The target is a lyase from Alphaproteobacteria.

Target sequence: MSDRYEPTSDFLKLVRAEQAPLSGAEEAEENLRRLIALTADADRSNRDWAVLLLSQEEVDGPDIREALLRAASDEDEVVRAEAVLGLAGREPAIALPFVRQALAGQGVTPPMLEAAALCADPSLIEDLRVWAEPSDNPYIDKLAAEALRACEATTSPAG

Starting minibinder sequence: RKMKVKFYGWGNEALEFNTIEELIAKYKEEEGIDDFEEASEDFFEWLEEDAEEDGETHMLVELED

Folding the sequences together gives this model.
Amino acid sequence: MSDRYEPTSDFLKLVRAEQAPLSGAEEAEENLRRLIALTADADRSNRDWAVLLLSQEEVDGPDIREALLRAASDEDEVVRAEAVLGLAGREPAIALPFVRQALAGQGVTPPMLEAAALCADPSLIEDLRVWAEPSDNPYIDKLAAEALRACEATTSPAG
Amino acid sequence: RKMKVKFYGWGNEALEFNTIEELIAKYKEEEGIDDFEEASEDFFEWLEEDAEEDGETHMLVELED
């Protein structure tokens, strides 16, 4: 069985296991503050997991968006992509410039392609066609094609 | 066409491969799977299941000229 990558923070392990509520419970405000703080942690594994978990949450607010915006410029490519996905889920217009820049480059990650699908913006179509060309990586091909279909559906003229 | 891969599935630092086939070959060795096509199917099934369950980012791909 492959070795799983895990955060060094015990708190993040609890959040991942859904044992540290981020909303609805008395302790949720403190847990959310701790999660947000870890998006800026010195350890990349903690930043990566904190941004991923925060991005997946339904909870939104100025502090959350600020943390995701900072993480969208993180030195780590994975952290950046997960932050952009979290922004795309909240307000696609904020994520779109990051997605456009990434798709125009030479590298892509699965969360960035998922963010592209959420943005569903016609400006992404040209670059997504390149990424959706058949390759030796069917996982990327699938995600790029899904994002392309989402963007193309948005460009359909009103009848 | 072929894409270079940075893979994060075996620890905190990425491993780099020139092709996805080289990554699958490493996965095959690690899992003890004899057949390459079986290892390939198992690899992508594992990758999709893990992404669905955890949302974890495992790879960055780069286009080759």

Every structure and binding effect described here is computed rather than measured.

The first mutant is K2L, at a binder loop lysine that rests against target D136. Compared with the starting sequence, the predicted outcome is a wash, so the start remains the working design. Leucine keeps the contact, which suggests that it does not depend on a positive charge.

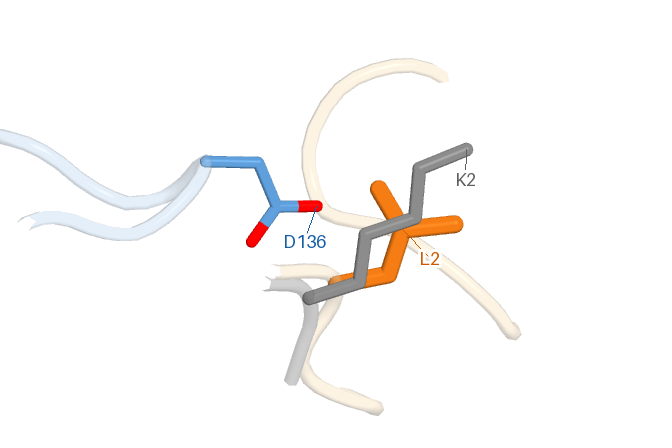
K2L beside target D136, with the old side chain in gray, the new one in orange and target residues in blue. Dashes in these pictures mark polar contacts in a single prediction; only those that persist from model to model count as bonds in the text.

D50E lengthens an acid in the binder's second helix that forms a salt bridge with target R4. In the model, this mutant looks no better or worse, and it is set aside. Glutamate makes the same bridge, probably because the flexible arginine accommodates either length.

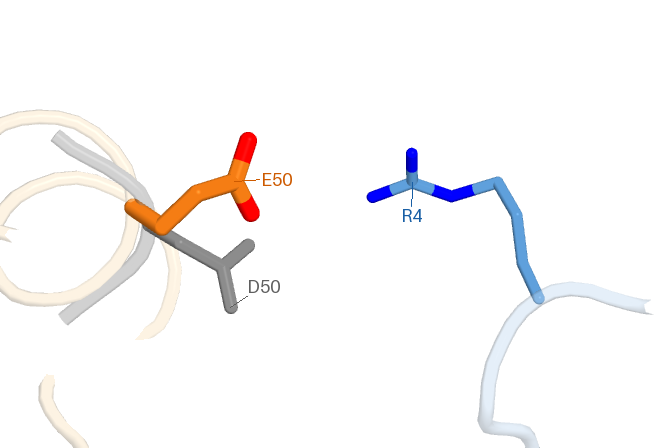
D50E and target R4.

L47F, in the same helix, replaces a leucine lying against target Y139. If tested, it is expected to come out level with the working design, so leucine stays. Phenylalanine keeps Y139 and also reaches target P110, but the extra nonpolar contact apparently adds little.

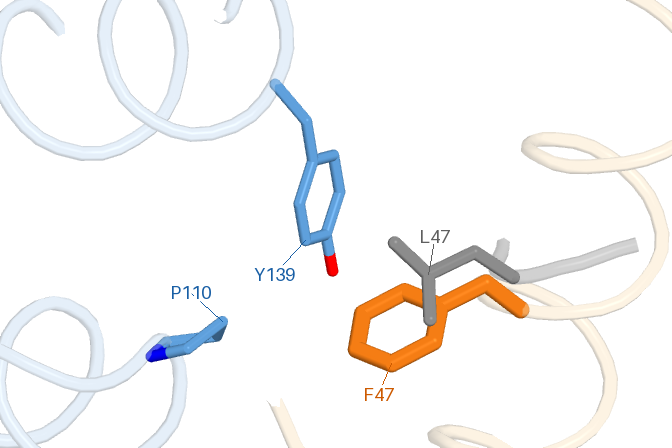
L47F with target P110 and Y139.

A51V enlarges a second-helix alanine that only grazes target Y139. Essentially no change in binding is predicted, and alanine is retained. Valine brushes target E114 and Y139, perhaps too lightly to bury useful surface.

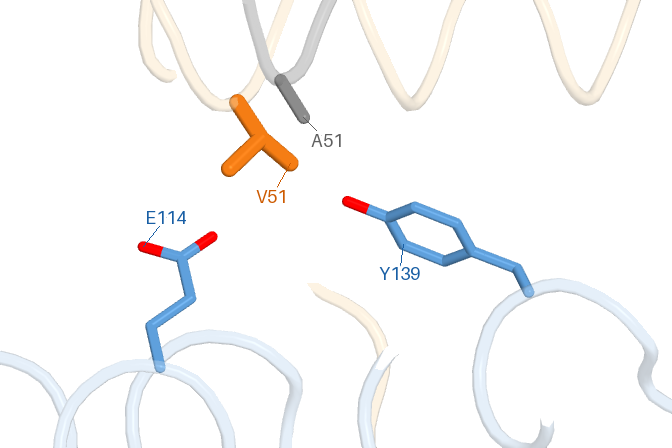
A51V with target E114 and Y139.

D54F removes a binder loop acid that pairs with target R4 and R16 while its backbone hydrogen-bonds to target Q56. Modelled target engagement is comparable to that of the working design, which stands. Phenylalanine keeps the backbone bond and leans on R4, and that packing may offset the lost salt bridges.

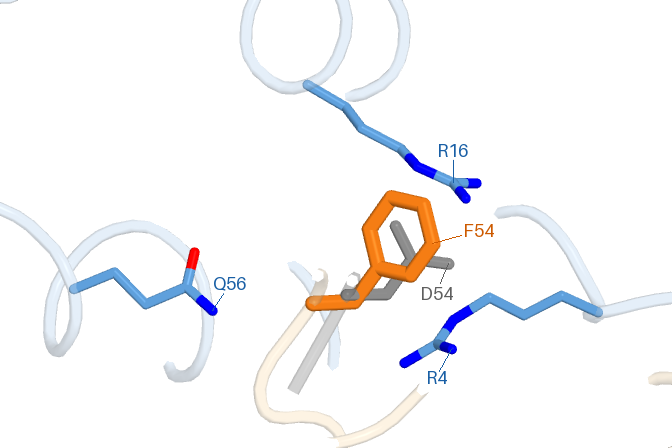
D54F with target R4, R16 and Q56.

E31N shortens and neutralizes a first-helix glutamate that hydrogen-bonds to the backbone of target M1. With it in place, predicted binding stays level, and the mutation is dropped. Asparagine finds no lasting partner, suggesting that the bond to the tip of the target chain is dispensable.

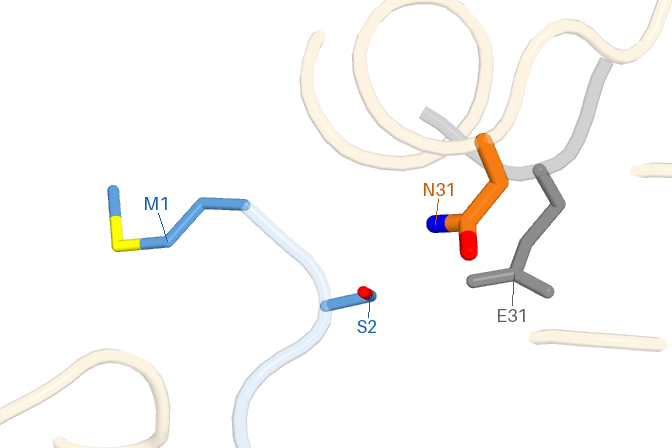
E31N near target M1 and S2.

W46Q replaces a second-helix tryptophan that has no stable target contact at this stage. Against the working design, the computed result is a draw, so tryptophan stays. Glutamine makes no stable contact either, consistent with a position at the margin of the interface.

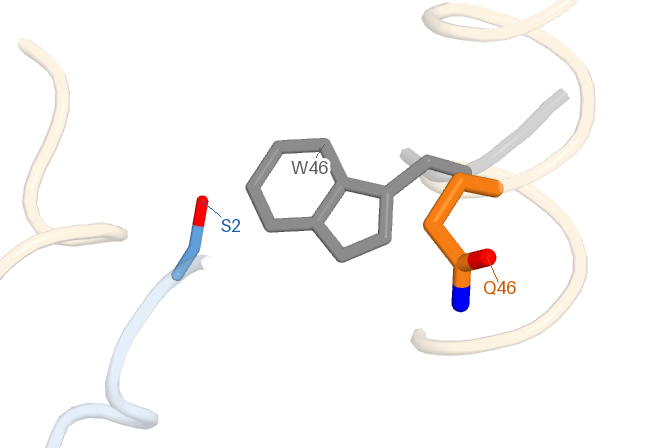
W46Q near target S2.

M3L alters a binder loop methionine that touches target S135 and I140 and hydrogen-bonds through its backbone to target D136. This mutant looks like an improvement in the prediction and becomes the working design. Leucine keeps S135 and the backbone bond but loses I140, so the contacts do not explain the gain. A less flexible side chain may help settle the loop.

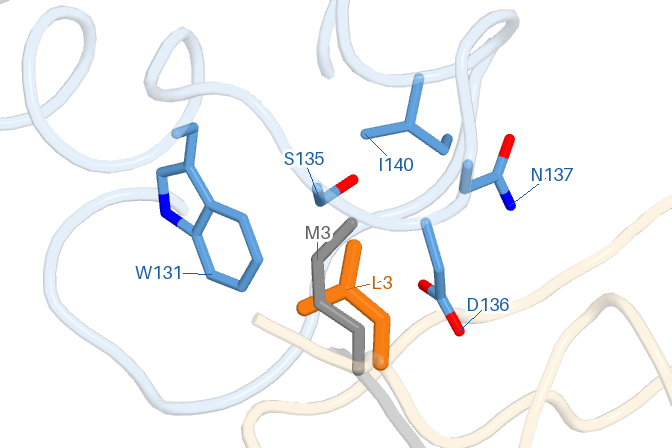
M3L with target W131, S135, D136, N137 and I140.

E52I makes a second-helix glutamate, which has no consistent target partner, hydrophobic. It is predicted to come out ahead of the working design and is carried forward with M3L. Isoleucine has no consistent partner either, but contacts shift elsewhere. Binder G11 and N12 gain hydrogen bonds to the backbone of target D3 and E6, respectively, and binder E56 meets target R16, while contacts with target Q56, G107 and P110 are lost. The benefit may be indirect, through a reseating of the binder or the removal of a charge from a very acidic stretch.

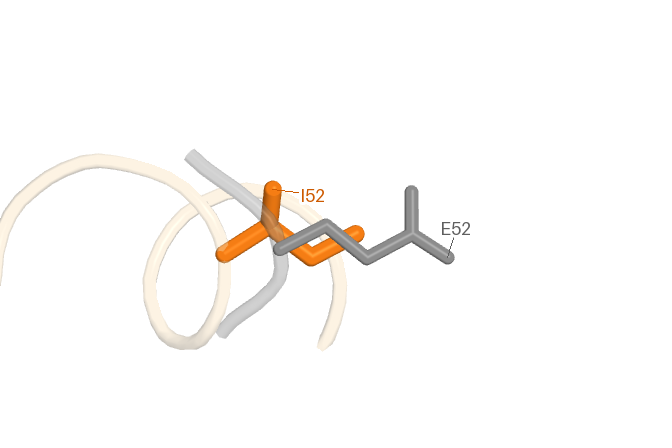
E52I, with no target residue close enough to draw.

G9A adds a methyl group to a binder loop glycine that skims target D3, R4 and Y5. The calculation shows no real change in binding, and glycine is kept. Alanine forms a backbone-to-backbone hydrogen bond with Y5. Glycine makes that bond too in the K2L mutant, so it does not seem to need the methyl group.

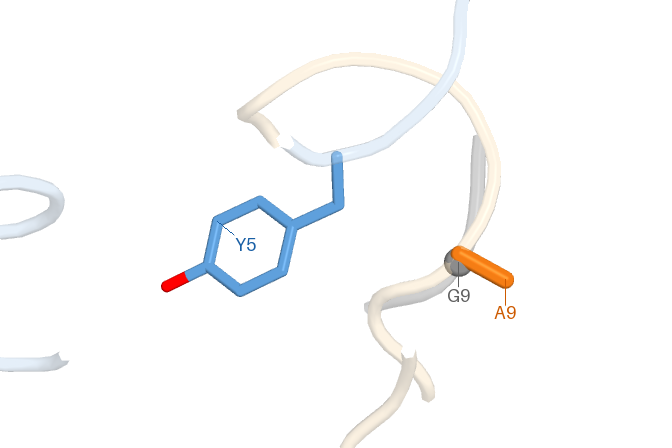
G9A and target Y5.

D54G strips the side chain from the binder loop aspartate, whose salt bridge is now with target R16 alone. Predicted engagement is similar to that of the working design, so aspartate remains. Glycine gives up the bridge and makes only glancing contact with target W49, L52 and Q56, while binder E56 pairs with target R4. Together with D54F, this suggests that the charge at position 54 is replaceable.

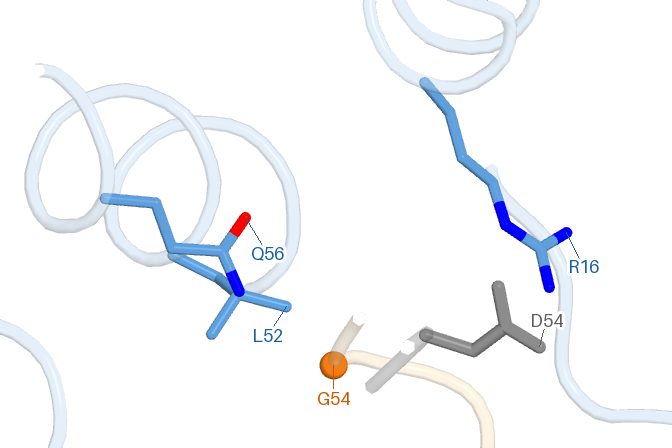
D54G with target R16, L52 and Q56.

H58R changes a histidine on the binder's third strand that nestles against target Y5, D48 and V78 and hydrogen-bonds to target D48 and E82. With arginine in place, predicted binding rises, and the mutation joins the working design. Arginine keeps the packing and forms salt bridges with D48 and E82. Histidine is mostly uncharged at neutral pH, so a full positive charge probably suits these acids better. Binder G9 and D54 also gain backbone hydrogen bonds to target Y5 and R16, respectively, which may contribute.

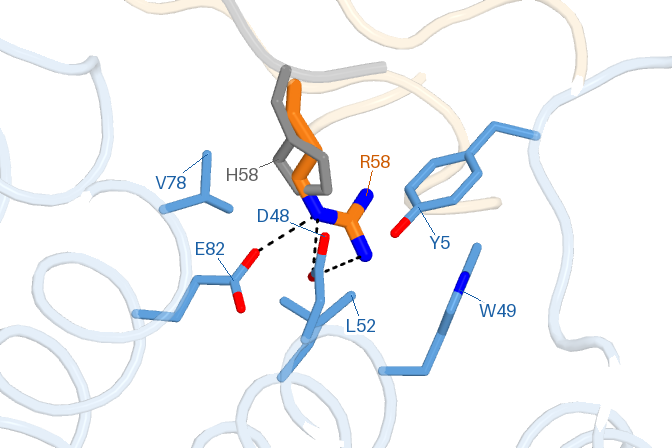
H58R with target Y5, D48, W49, L52, V78 and E82.

R1P replaces the binder's N-terminal arginine, which hydrogen-bonds to the backbone of target V130 and E133, forms a salt bridge with E133, touches target S135 and pairs backbones with target D136. The predicted outcome is a wash relative to the working design, and arginine stays. Proline retains only the S135 contact and the D136 bond, so the arginine's polar contacts may be worth little, perhaps because water competes for them.

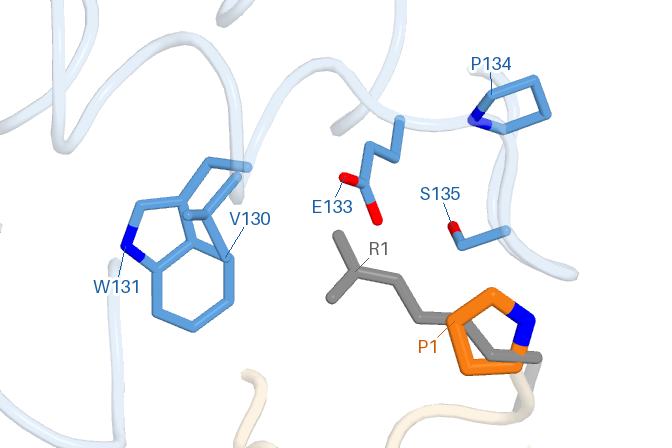
R1P with target V130, W131, E133, P134 and S135.

E30D shortens a first-helix glutamate that hydrogen-bonds to both the backbone and the side chain of target S2. As modelled, the mutant looks like a tie and is not adopted. Aspartate loses hold of S2. As with E31N, gripping the very start of the target chain appears to matter little, possibly because it is mobile.

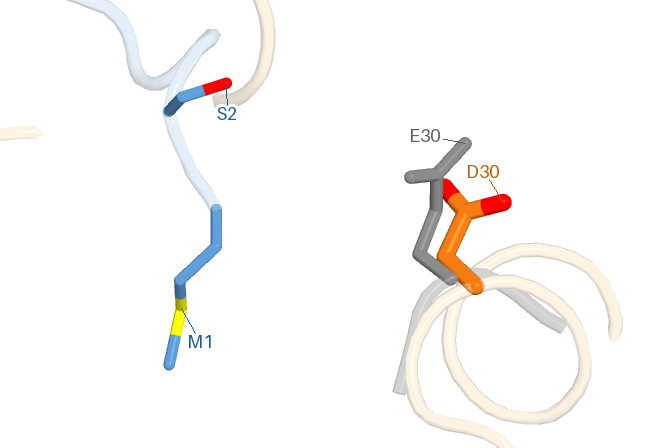
E30D near target M1 and S2.

R58V puts a small hydrophobic residue in place of the binder arginine that bridges target D48 and E82 and lies against target Y5 and V78. It is expected to come out behind the working design, which keeps arginine. Valine still touches Y5 and V78, but the salt bridges vanish, along with the backbone bonds that arrived with H58R. Histidine and arginine both offer the acids a polar partner, and valine's inability to do so is the likely cost.

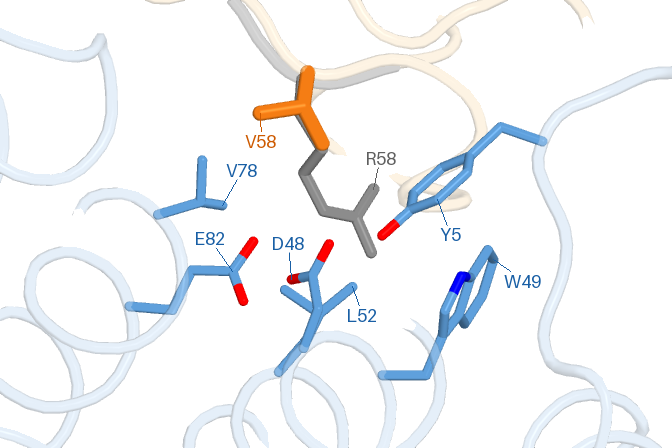
R58V with target Y5, D48, W49, L52, V78 and E82.

M59Y swaps a third-strand methionine, seated against target Y139 and I140, for an aromatic residue. The computed change in binding is a decrease, so methionine is retained. Tyrosine keeps those partners and adds target P110 and N137, but binder I20 loses N137 and binder R1 loses its bond to the backbone of target E133. The rigid, bulkier ring may displace neighbors that methionine can fit around.

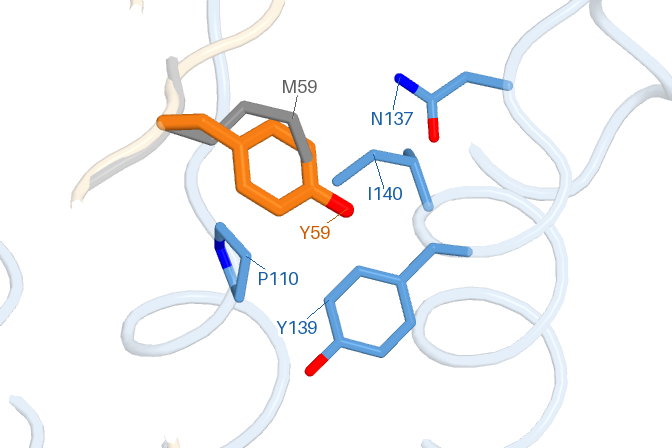
M59Y with target P110, N137, Y139 and I140.

E56D shortens a binder loop glutamate that lies along target R4 and forms a salt bridge with it. Modelled engagement is on a par with the working design, and glutamate stays. Aspartate instead pairs with target R16 and touches target W49, apparently an even trade between arginines.

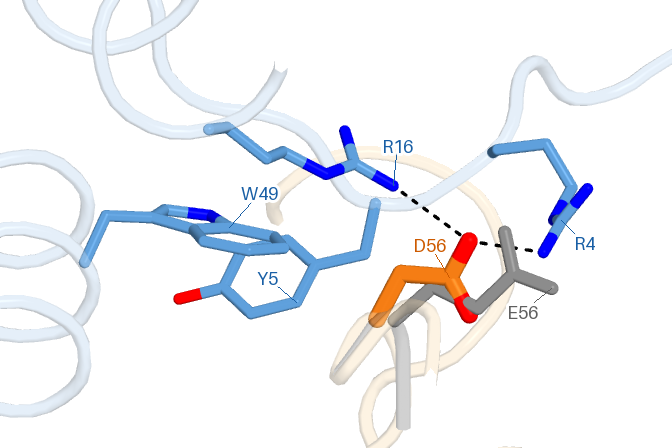
E56D with target R4, Y5, R16 and W49.

The best design overall carries M3L, E52I and H58R. It is predicted to bind far better than the start, and its interface is modelled with confidence.

Final sequence: RKLKVKFYGWGNEALEFNTIEELIAKYKEEEGIDDFEEASEDFFEWLEEDAIEDGETRMLVELED

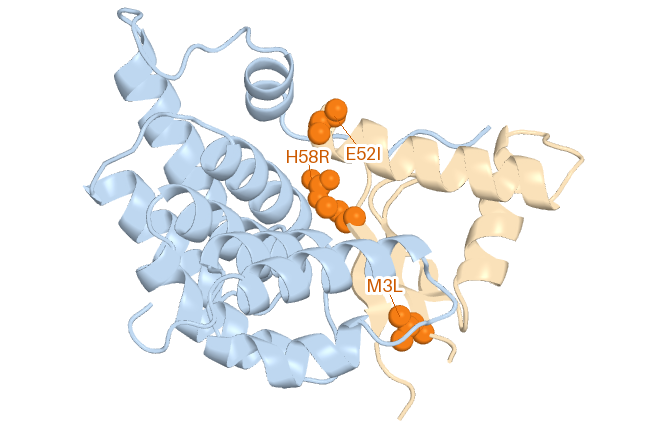
The whole final complex, with the target in pale blue, the binder in pale orange and the side chains that differ from the start as orange spheres.

The predictions favor a binder anchored by its third strand. The clearest preference is at binder position 58, for a long, positive side chain that reaches target D48 and E82 while resting on target Y5 and V78. Next to it, flexible methionine is favored over tyrosine against target Y139 and I140. Binder V61 and L63 pair backbones with target V108 and Q106, and binder F44 and E48 flank target Y139, although no mutant probes these positions. Leucine is preferred to methionine at binder position 3, and isoleucine to glutamate at 52, for reasons the contacts leave open.

The modelled interface is tolerant around the target's first few residues, its R16 and its E133, where individual polar contacts can be traded or lost with little effect. The predictions argue against a small nonpolar residue at binder position 58, against tyrosine at 59, and against assuming that a side chain improves the design simply because it touches more of the target.